Substitutions in a minibinder against a DNA polymerase sliding clamp

The target is the DNA polymerase sliding clamp of Methanothermobacter thermautotrophicus.

Target sequence: MFKAELNDPNILRTSFDAISSIVDEVQIQLSAEGLRLDALDRSHITYVHLELKAELFDEYVCDEPERINVDTEELMKVLKRAKANDRVILSTDEGNLIIQFEGEAVRTFKIRLIDIEYETPSPPEIEYENEFEVPFQLLKDSIADIDIFSDKITFRVDEDRFIASAEGEFGDAQIEYLHGERIDKPARSIYSLDKIKEMLKADKFSETAIINLGDDMPLKLTLKMASKEGELSFLLAPRIEAEE

Starting binder sequence: MTKIEKEELEELLEAIEEYKDDEEVQKLKELIENTKDEKLIEFIVFFYKFMINEAESIEDILRYLYRFVKKVFKI

Predicted complex (target, then binder):
Amino acid sequence: MFKAELNDPNILRTSFDAISSIVDEVQIQLSAEGLRLDALDRSHITYVHLELKAELFDEYVCDEPERINVDTEELMKVLKRAKANDRVILSTDEGNLIIQFEGEAVRTFKIRLIDIEYETPSPPEIEYENEFEVPFQLLKDSIADIDIFSDKITFRVDEDRFIASAEGEFGDAQIEYLHGERIDKPARSIYSLDKIKEMLKADKFSETAIINLGDDMPLKLTLKMASKEGELSFLLAPRIEAEE
Amino acid sequence: MTKIEKEELEELLEAIEEYKDDEEVQKLKELIENTKDEKLIEFIVFFYKFMINEAESIEDILRYLYRFVKKVFKI
């Protein structure tokens, strides 16, 4: 039997807003430790990992491990129906994910599980030389500013600053933020703007984003709940431009 | 390695052969051929596939992949 209860629907909605933008289908792995998923988009340039520990939930029961495959668009359609202050209750039956919102009314939705063979991605671990935090809203605003001029964004970090920039046909933009960390090695990479926009749809998960950046390396972007009981992280392939 | 990973390795080796005149592509080839570390091979194959769709050319990816692997594995 699986049953999980949350007072705040935003964690699920915001997580799957991002996940559904990246992948059409995902396997949610349910265990005594919590809810986990790992997904790689069809073009193999974006990886997403979600972990919601059992301790995050007001009630969490998982008698035997379960793996459920869901259509992310159908799941997101239901999660969008959550109202402020709804309690969310997740459970499974034979063939369905059951989502219940308890608020002024009790509303129950069933999403058909899909029968697919799912290969769980397991990206090799990358050791980055840089890790720093930026405010989530700053990052989101920076993406919107860059979007005026370009479909690409350059991320750079140096001893003092995180810099997001782009040069386009009709103009340039640059955003600077004093990160307040100790950064030993500067780094610079270029990424597709639209892919970062997809990741930043997770706008209610954390007020800060943790960035790991290297020279022409995959972007690692991590959102951790203040409680540390939830984590949503992304790995995004860089754009590799020809040398001189 | 899984069947899919083996097929991806073969794809990578074919790309390496096409661009074998490049010095760094040759070093990548030698690294793959001389290692017994399956985790190194899995890393190379995964990131070849992970990056190829965002590169302007396959040759650029192969050169970059050698540098990337050297950096991460401190070779």

All structures and changes in binding described here are computed predictions, not measurements.

Trial 1 applies E54D, A55Y and R67Y to the starting binder, the initial parent sequence. Binder Glu54 has a salt bridge to target Arg239 and a backbone hydrogen bond to target Ile240, which binder Ala55 grazes, while binder Arg67 pairs with target Glu243. In silico, the variant is about level with the parent sequence, which is kept. The shorter Asp54 loses both polar links and Tyr67 leaves the target, but Tyr55 settles against target Ile240. Gains and losses may cancel.

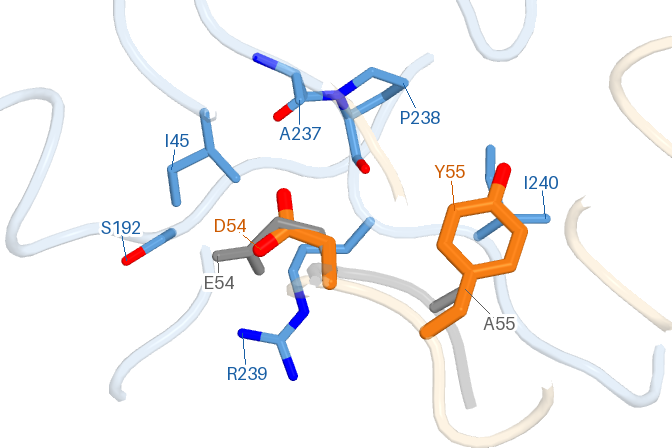
E54D and A55Y near target Ile45, Arg239 and Ile240, with old side chains in gray, new ones in orange and target residues in blue. Each close-up shows one of several predicted models, with close polar atoms joined by dashes; only those that persist from model to model count as bonds in the text.

Trial 2 combines F50V, D60M and K71L. Binder Phe50, on helix 3, nestles among target Leu40, His44, Ile45, Thr46, Pro218 and Leu235 through Ala237. On binder helix 4, Asp60 touches target Ala242, and Lys71 meets target Asp215 and Met217. This variant underperforms by a wide margin in silico and is dropped. It cannot be placed reliably on the target. Valine is probably too small for that largely nonpolar pocket, though the other substitutions may contribute.

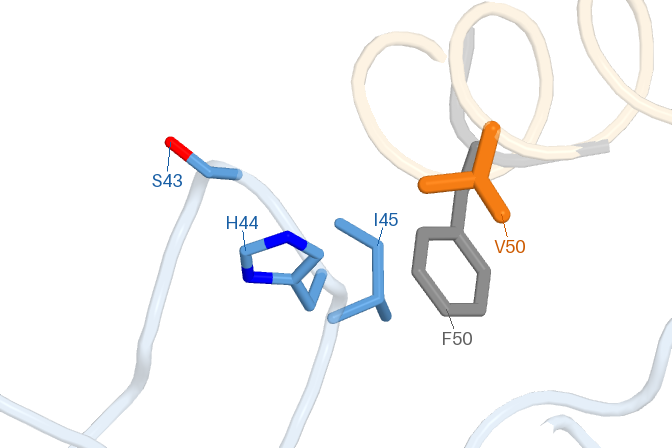
F50V near target Ser43, His44 and Ile45, with the old binder overlaid on the new pose.

Trial 3 makes F43W, N53H and R67Y. Binder Phe43 rests on target Pro124, binder Asn53 hydrogen-bonds to the backbone of target Ser43, and binder Arg67 pairs with target Glu243. The combination underperforms in silico and is discarded. Trp43 extends to target Glu125 and Ile126, but His53 trades its hydrogen bond for contact with target Ile45, and the salt bridge disappears. The polar losses may outweigh the added packing.

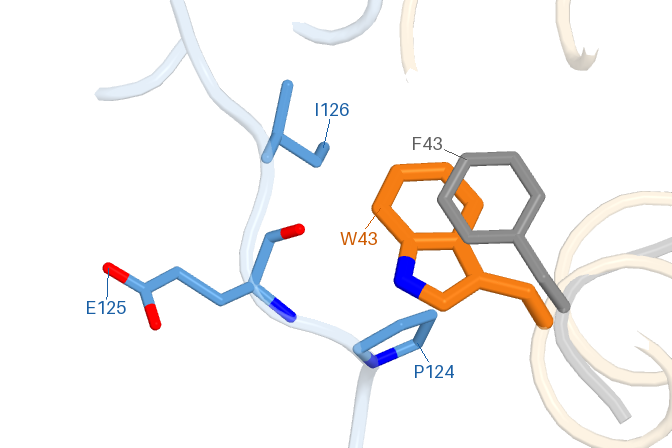
F43W beside target Pro124, Glu125 and Ile126.

Trial 4 pairs E42W with F50Y. Binder Glu42 only brushes target Pro124, whereas binder Phe50 fills the pocket by target Leu40 and Leu235. In silico the pair underperforms, so the parent sequence stays. The binder shifts, Trp42 hydrogen-bonds to the backbone of target Ser122, and Tyr50 retains only target Leu40 and His44. Burying a hydroxyl without a partner is costly, which could explain the retreat from the pocket.

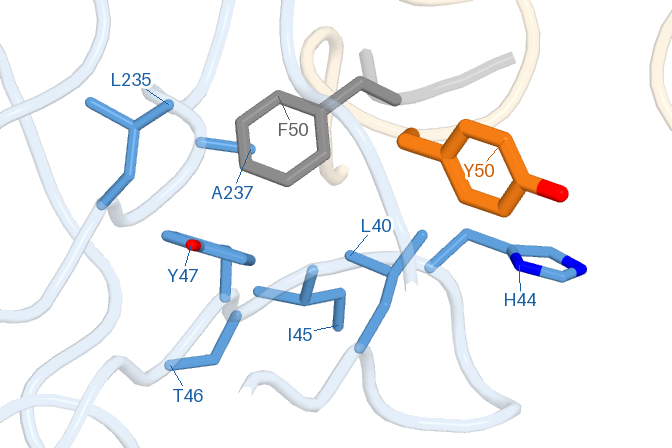
F50Y among target Leu40, His44, Ile45, Leu235 and Ala237.

Trial 5 introduces T2R and N53I. Binder Thr2 has no lasting target contact, and binder Asn53 bonds to the backbone of target Ser43. The result underperforms in silico and is set aside. Arg2 scarcely reaches target Ser122, while Ile53 lies against target Ile240. An isoleucine side chain cannot hydrogen-bond, so losing the link to target Ser43 is again a plausible cost.

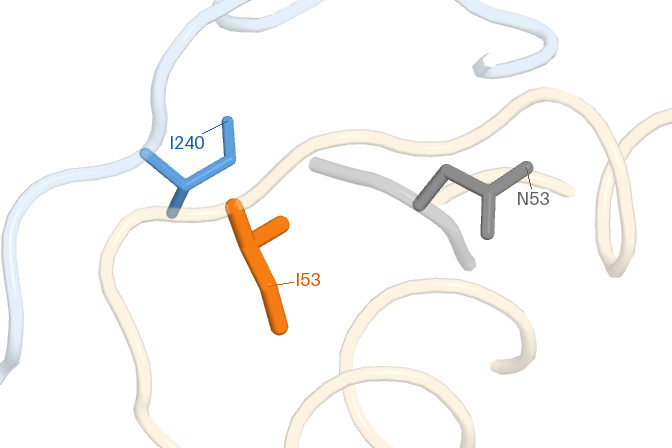
N53I near target Ile240, with the old binder superposed on the new pose.

Trial 6 tests K39E alone, at a binder helix 3 position with no persistent target contact. This charge reversal underperforms in silico and is not kept. Glu39 has no steady partner either, yet binder Phe43 and Phe47 both lose target Pro124. The effect appears indirect, and the contacts do not reveal its cause.

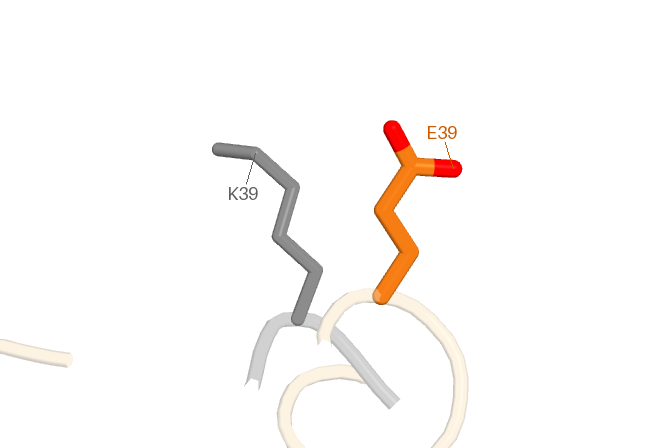
K39E, with no target residue close enough to be drawn.

Trial 7 makes I4R and K71R. Binder Ile4, on helix 1, grazes target Glu119, while binder Lys71 bonds to the backbone of target Asp215 and leans on target Met217. Performance in silico is essentially unchanged, and the parent sequence stands. Arg4 gains a salt bridge to target Glu119, and Arg71 keeps the hydrogen bond but loses the packing. Salt bridges exposed to water often add little, which may apply here.

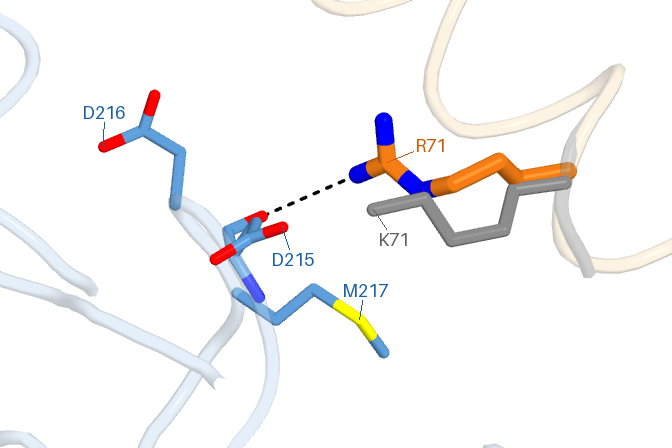
K71R beside target Asp215, Asp216 and Met217.

Trial 8 combines V25A, F43Q and F47Y. Binder Val25, on helix 2, lacks a regular target contact. Binder Phe43 and Phe47 share target Pro124, and Phe47 also meets target Ile126, Pro218 and Leu235. The variant underperforms in silico and is left behind. Gln43 still touches target Pro124, and Tyr47 bonds to that proline's backbone but loses target Pro218 and Leu235. Binder Phe68 loses target Met217 and Pro218. Removing nonpolar bulk at binder position 25 or 43 may loosen this region, but no substitution is isolated.

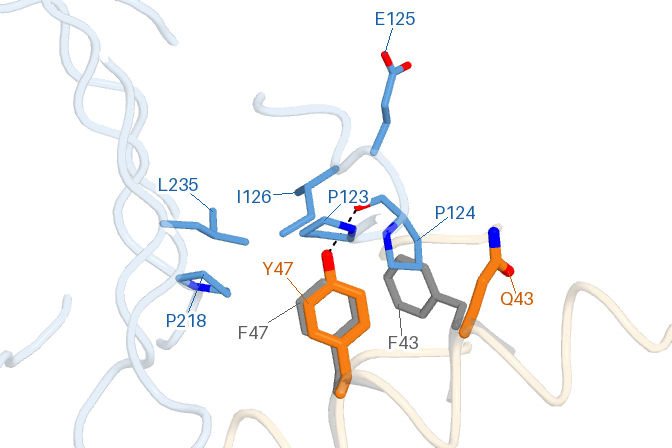
F47Y and F43Q near target Pro124, Ile126, Pro218 and Leu235.

Trial 9 brings I4E, E54N and F68L. Binder Ile4 skims target Glu119, binder Glu54 pairs with target Arg239, and binder Phe68 covers target Ile126, Met217 and Pro218. The variant roughly ties in silico and is not adopted. Glu4 puts like charge near target Glu119 and Leu68 hardly reaches the target, but Asn54 hydrogen-bonds to the backbone of target Ala237 and Pro238, perhaps compensating.

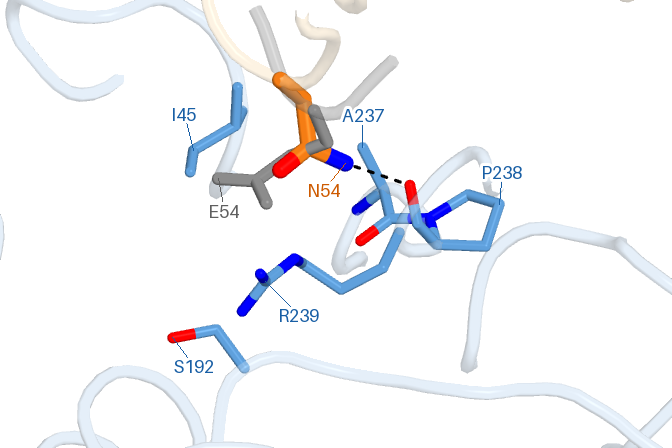
E54N near target Ile45, Ala237, Pro238 and Arg239.

Trial 10 pairs F47Y with E54Q. Binder Phe47 sits against target Pro124, Ile126, Pro218 and Leu235, and binder Glu54 engages target Ile45, Arg239 and Ile240. This pair outperforms in silico, and the variant becomes the parent sequence. Tyr47 keeps the ring's packing, unlike in trial 8, and adds a hydrogen bond to the backbone of target Pro124. Gln54 retains only target Ile45. A hydrogen bond gained without sacrificing the ring's fit is a likely benefit, although either substitution could be responsible.

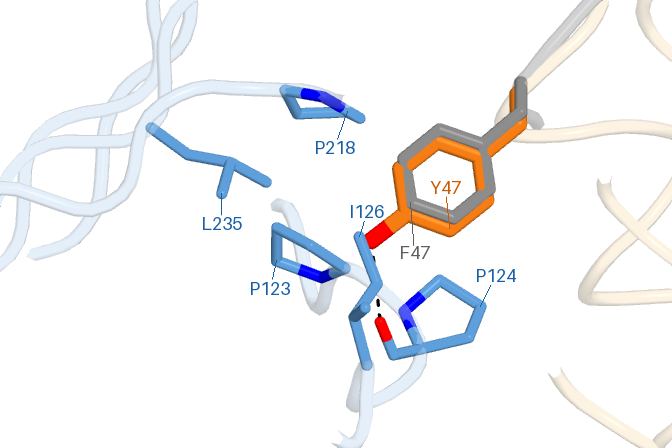
F47Y among target Pro123, Pro124, Ile126, Pro218 and Leu235.

Trial 11 makes K49H, M51I and R67K. Binder Lys49 brushes target His44, binder Met51 contacts target Pro218 and Pro238, and binder Arg67 pairs with target Glu243. Little changes in silico, so the parent sequence is retained. His49 remains marginal, Ile51 keeps target Pro238, and Lys67 pairs with target Glu244 instead. The exchanged contacts may be of similar worth.

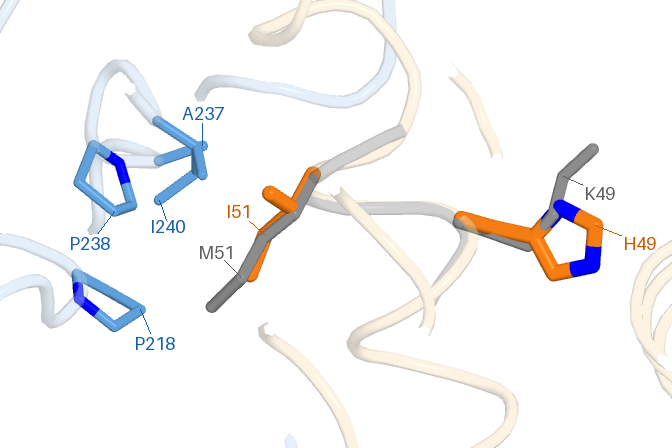
M51I and K49H, shown with target Pro218, Ala237, Pro238 and Ile240.

Trial 12 tests D60A alone, where binder Asp60 now only skims target Ala242. In silico it outperforms the parent sequence and is carried forward. Ala60 fits against target Ala242, binder Met51 and Ala55 gain contact with target Ile240, and binder Glu56 forms a backbone hydrogen bond with that isoleucine. A small, uncharged side chain probably lets this target loop lie closer to the binder.

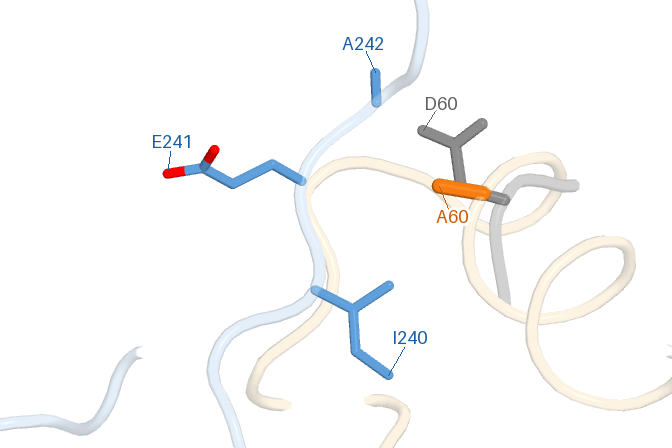
D60A beside target Ile240, Glu241 and Ala242.

Trial 13 combines N53H and Q54Y. Binder Asn53 bonds to target Ser43, while binder Gln54 touches target Ile45 and hydrogen-bonds to target Ser192 and, backbone to backbone, Ile240. The variant underperforms in silico and is dropped. His53 rests on target Ser43 and Ile45, and Tyr54 spreads over target Ile45, Ser192 and Ala237 through Arg239, but those hydrogen bonds vanish. Broader packing seems a poor replacement for them.

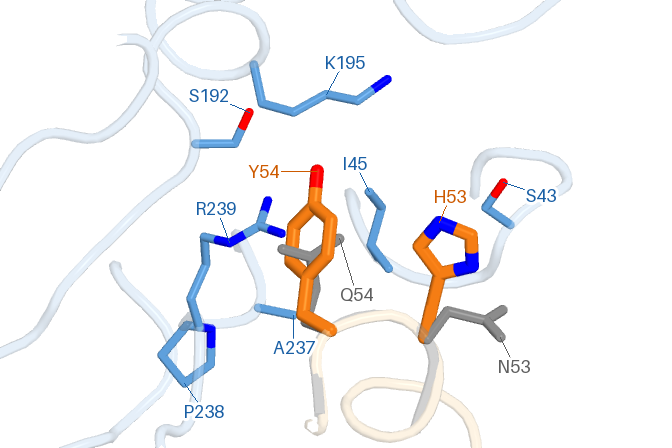
Q54Y and N53H near target Ser43, Ile45, Ser192, Pro238 and Arg239.

Trial 14 introduces K49V and Y64W. Binder Lys49 grazes target His44, and binder Tyr64 lies against target Asp216 and Ile240, bonding to the aspartate's backbone. The pair slightly outperforms in silico, and both substitutions enter the parent sequence. Val49 makes firmer contact with target His44, and Trp64 preserves the hydrogen bond and the contact with target Ile240. Losses elsewhere, including the bond from binder Asn53 to target Ser43, may limit the gain.

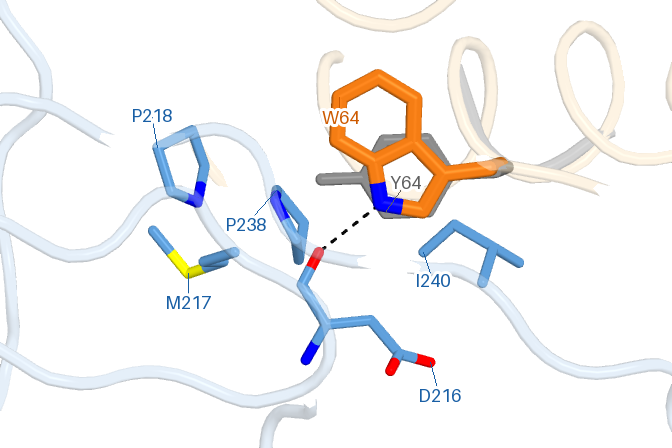
Y64W near target Asp216, Met217, Pro238 and Ile240.

Trial 15 makes E17D, I41L and M51S. Binder Glu17 and Ile41 have no stable target contacts, while binder Met51 now meets target Ala237, Pro238 and Ile240. Outperforming in silico, this variant becomes the parent sequence. Ser51 makes only glancing contact, but binder Asn53 regains its bond to target Ser43 and binder Gln54 its bond to target Ser192. A smaller residue may let its neighbors settle, though the other substitutions could act through the binder's fold.

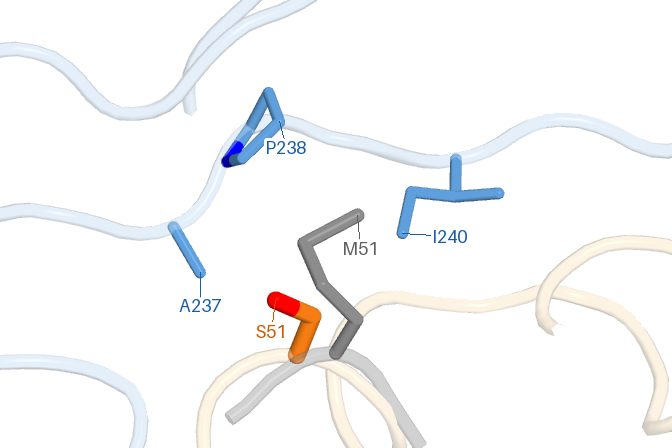
M51S beside target Ala237, Pro238 and Ile240.

Trial 16 combines F43W, F46I and A55L. Binder Phe43 touches target Pro124 and Ile126, binder Phe46 spans target Leu40, Pro123 and Pro124, and binder Ala55 meets target Ile240. The variant underperforms greatly in silico and is discarded. The binder shifts, with Trp43 moving toward target Ser122 and Ile46 leaving the prolines to lie on target Leu40 and His44, while Leu55 stays on target Ile240. Binder Tyr47 loses target Pro124 and Ile126, suggesting that reshaping the neighboring aromatics dislodges it.

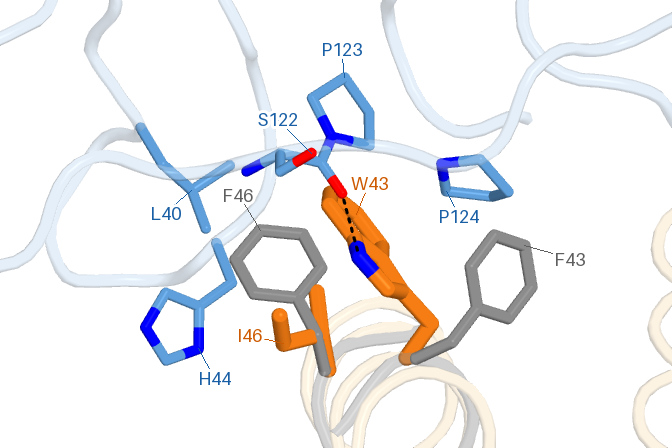
F43W and F46I near target Leu40, His44, Ser122, Pro123 and Pro124, with the old binder overlaid on the new pose.

The best design overall comes from trial 15 and carries E17D, I41L, F47Y, K49V, M51S, E54Q, D60A and Y64W. It far outperforms the starting binder in silico, and its interface is predicted with confidence.

Final binder sequence: MTKIEKEELEELLEAIDEYKDDEEVQKLKELIENTKDEKLLEFIVFYYVFSINQAESIEAILRWLYRFVKKVFKI

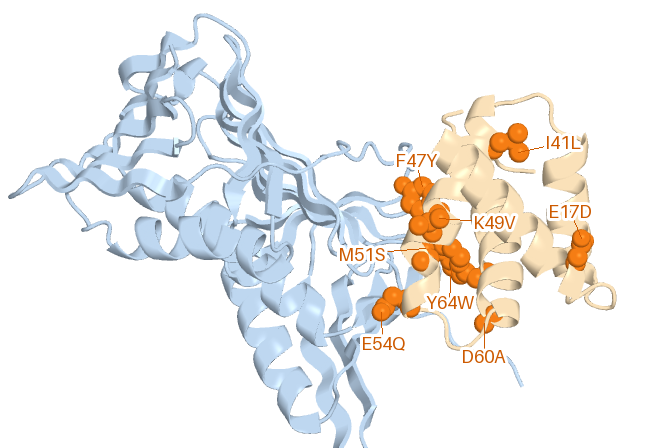
The final complex, with the target in pale blue, the binder in pale orange and side chains that differ from the start as orange spheres.

The predictions favor an aromatic face on binder helix 3. Phe50 fills the pocket around target Leu40, Ile45 and Leu235, while Phe43 and Phe46 cover the target's proline-rich loop around Pro124. Tyrosine suits binder position 47 when it can bond to that loop's backbone and keep its packing. On binder helix 4, Trp64 combines packing with a hydrogen bond to target Asp216. Binder Phe68 covers target Met217 and Pro218, and binder Arg67 pairs with target Glu243, though each was replaced in a variant that held level.

Nearby, the predictions favor neutral hydrogen-bonding side chains, with binder Asn53 facing target Ser43 and binder Gln54 facing target Ser192. They also favor small residues along the target loop from Pro238 to Ala242, most clearly binder Ala60, the only gain isolated to one substitution, and more tentatively binder Ser51. They disfavor glutamate at binder position 39. On the weaker evidence of combined substitutions, they also argue against valine or tyrosine at binder position 50, tryptophan or glutamine at 43, isoleucine at 46, histidine or isoleucine at 53, and tyrosine at 54.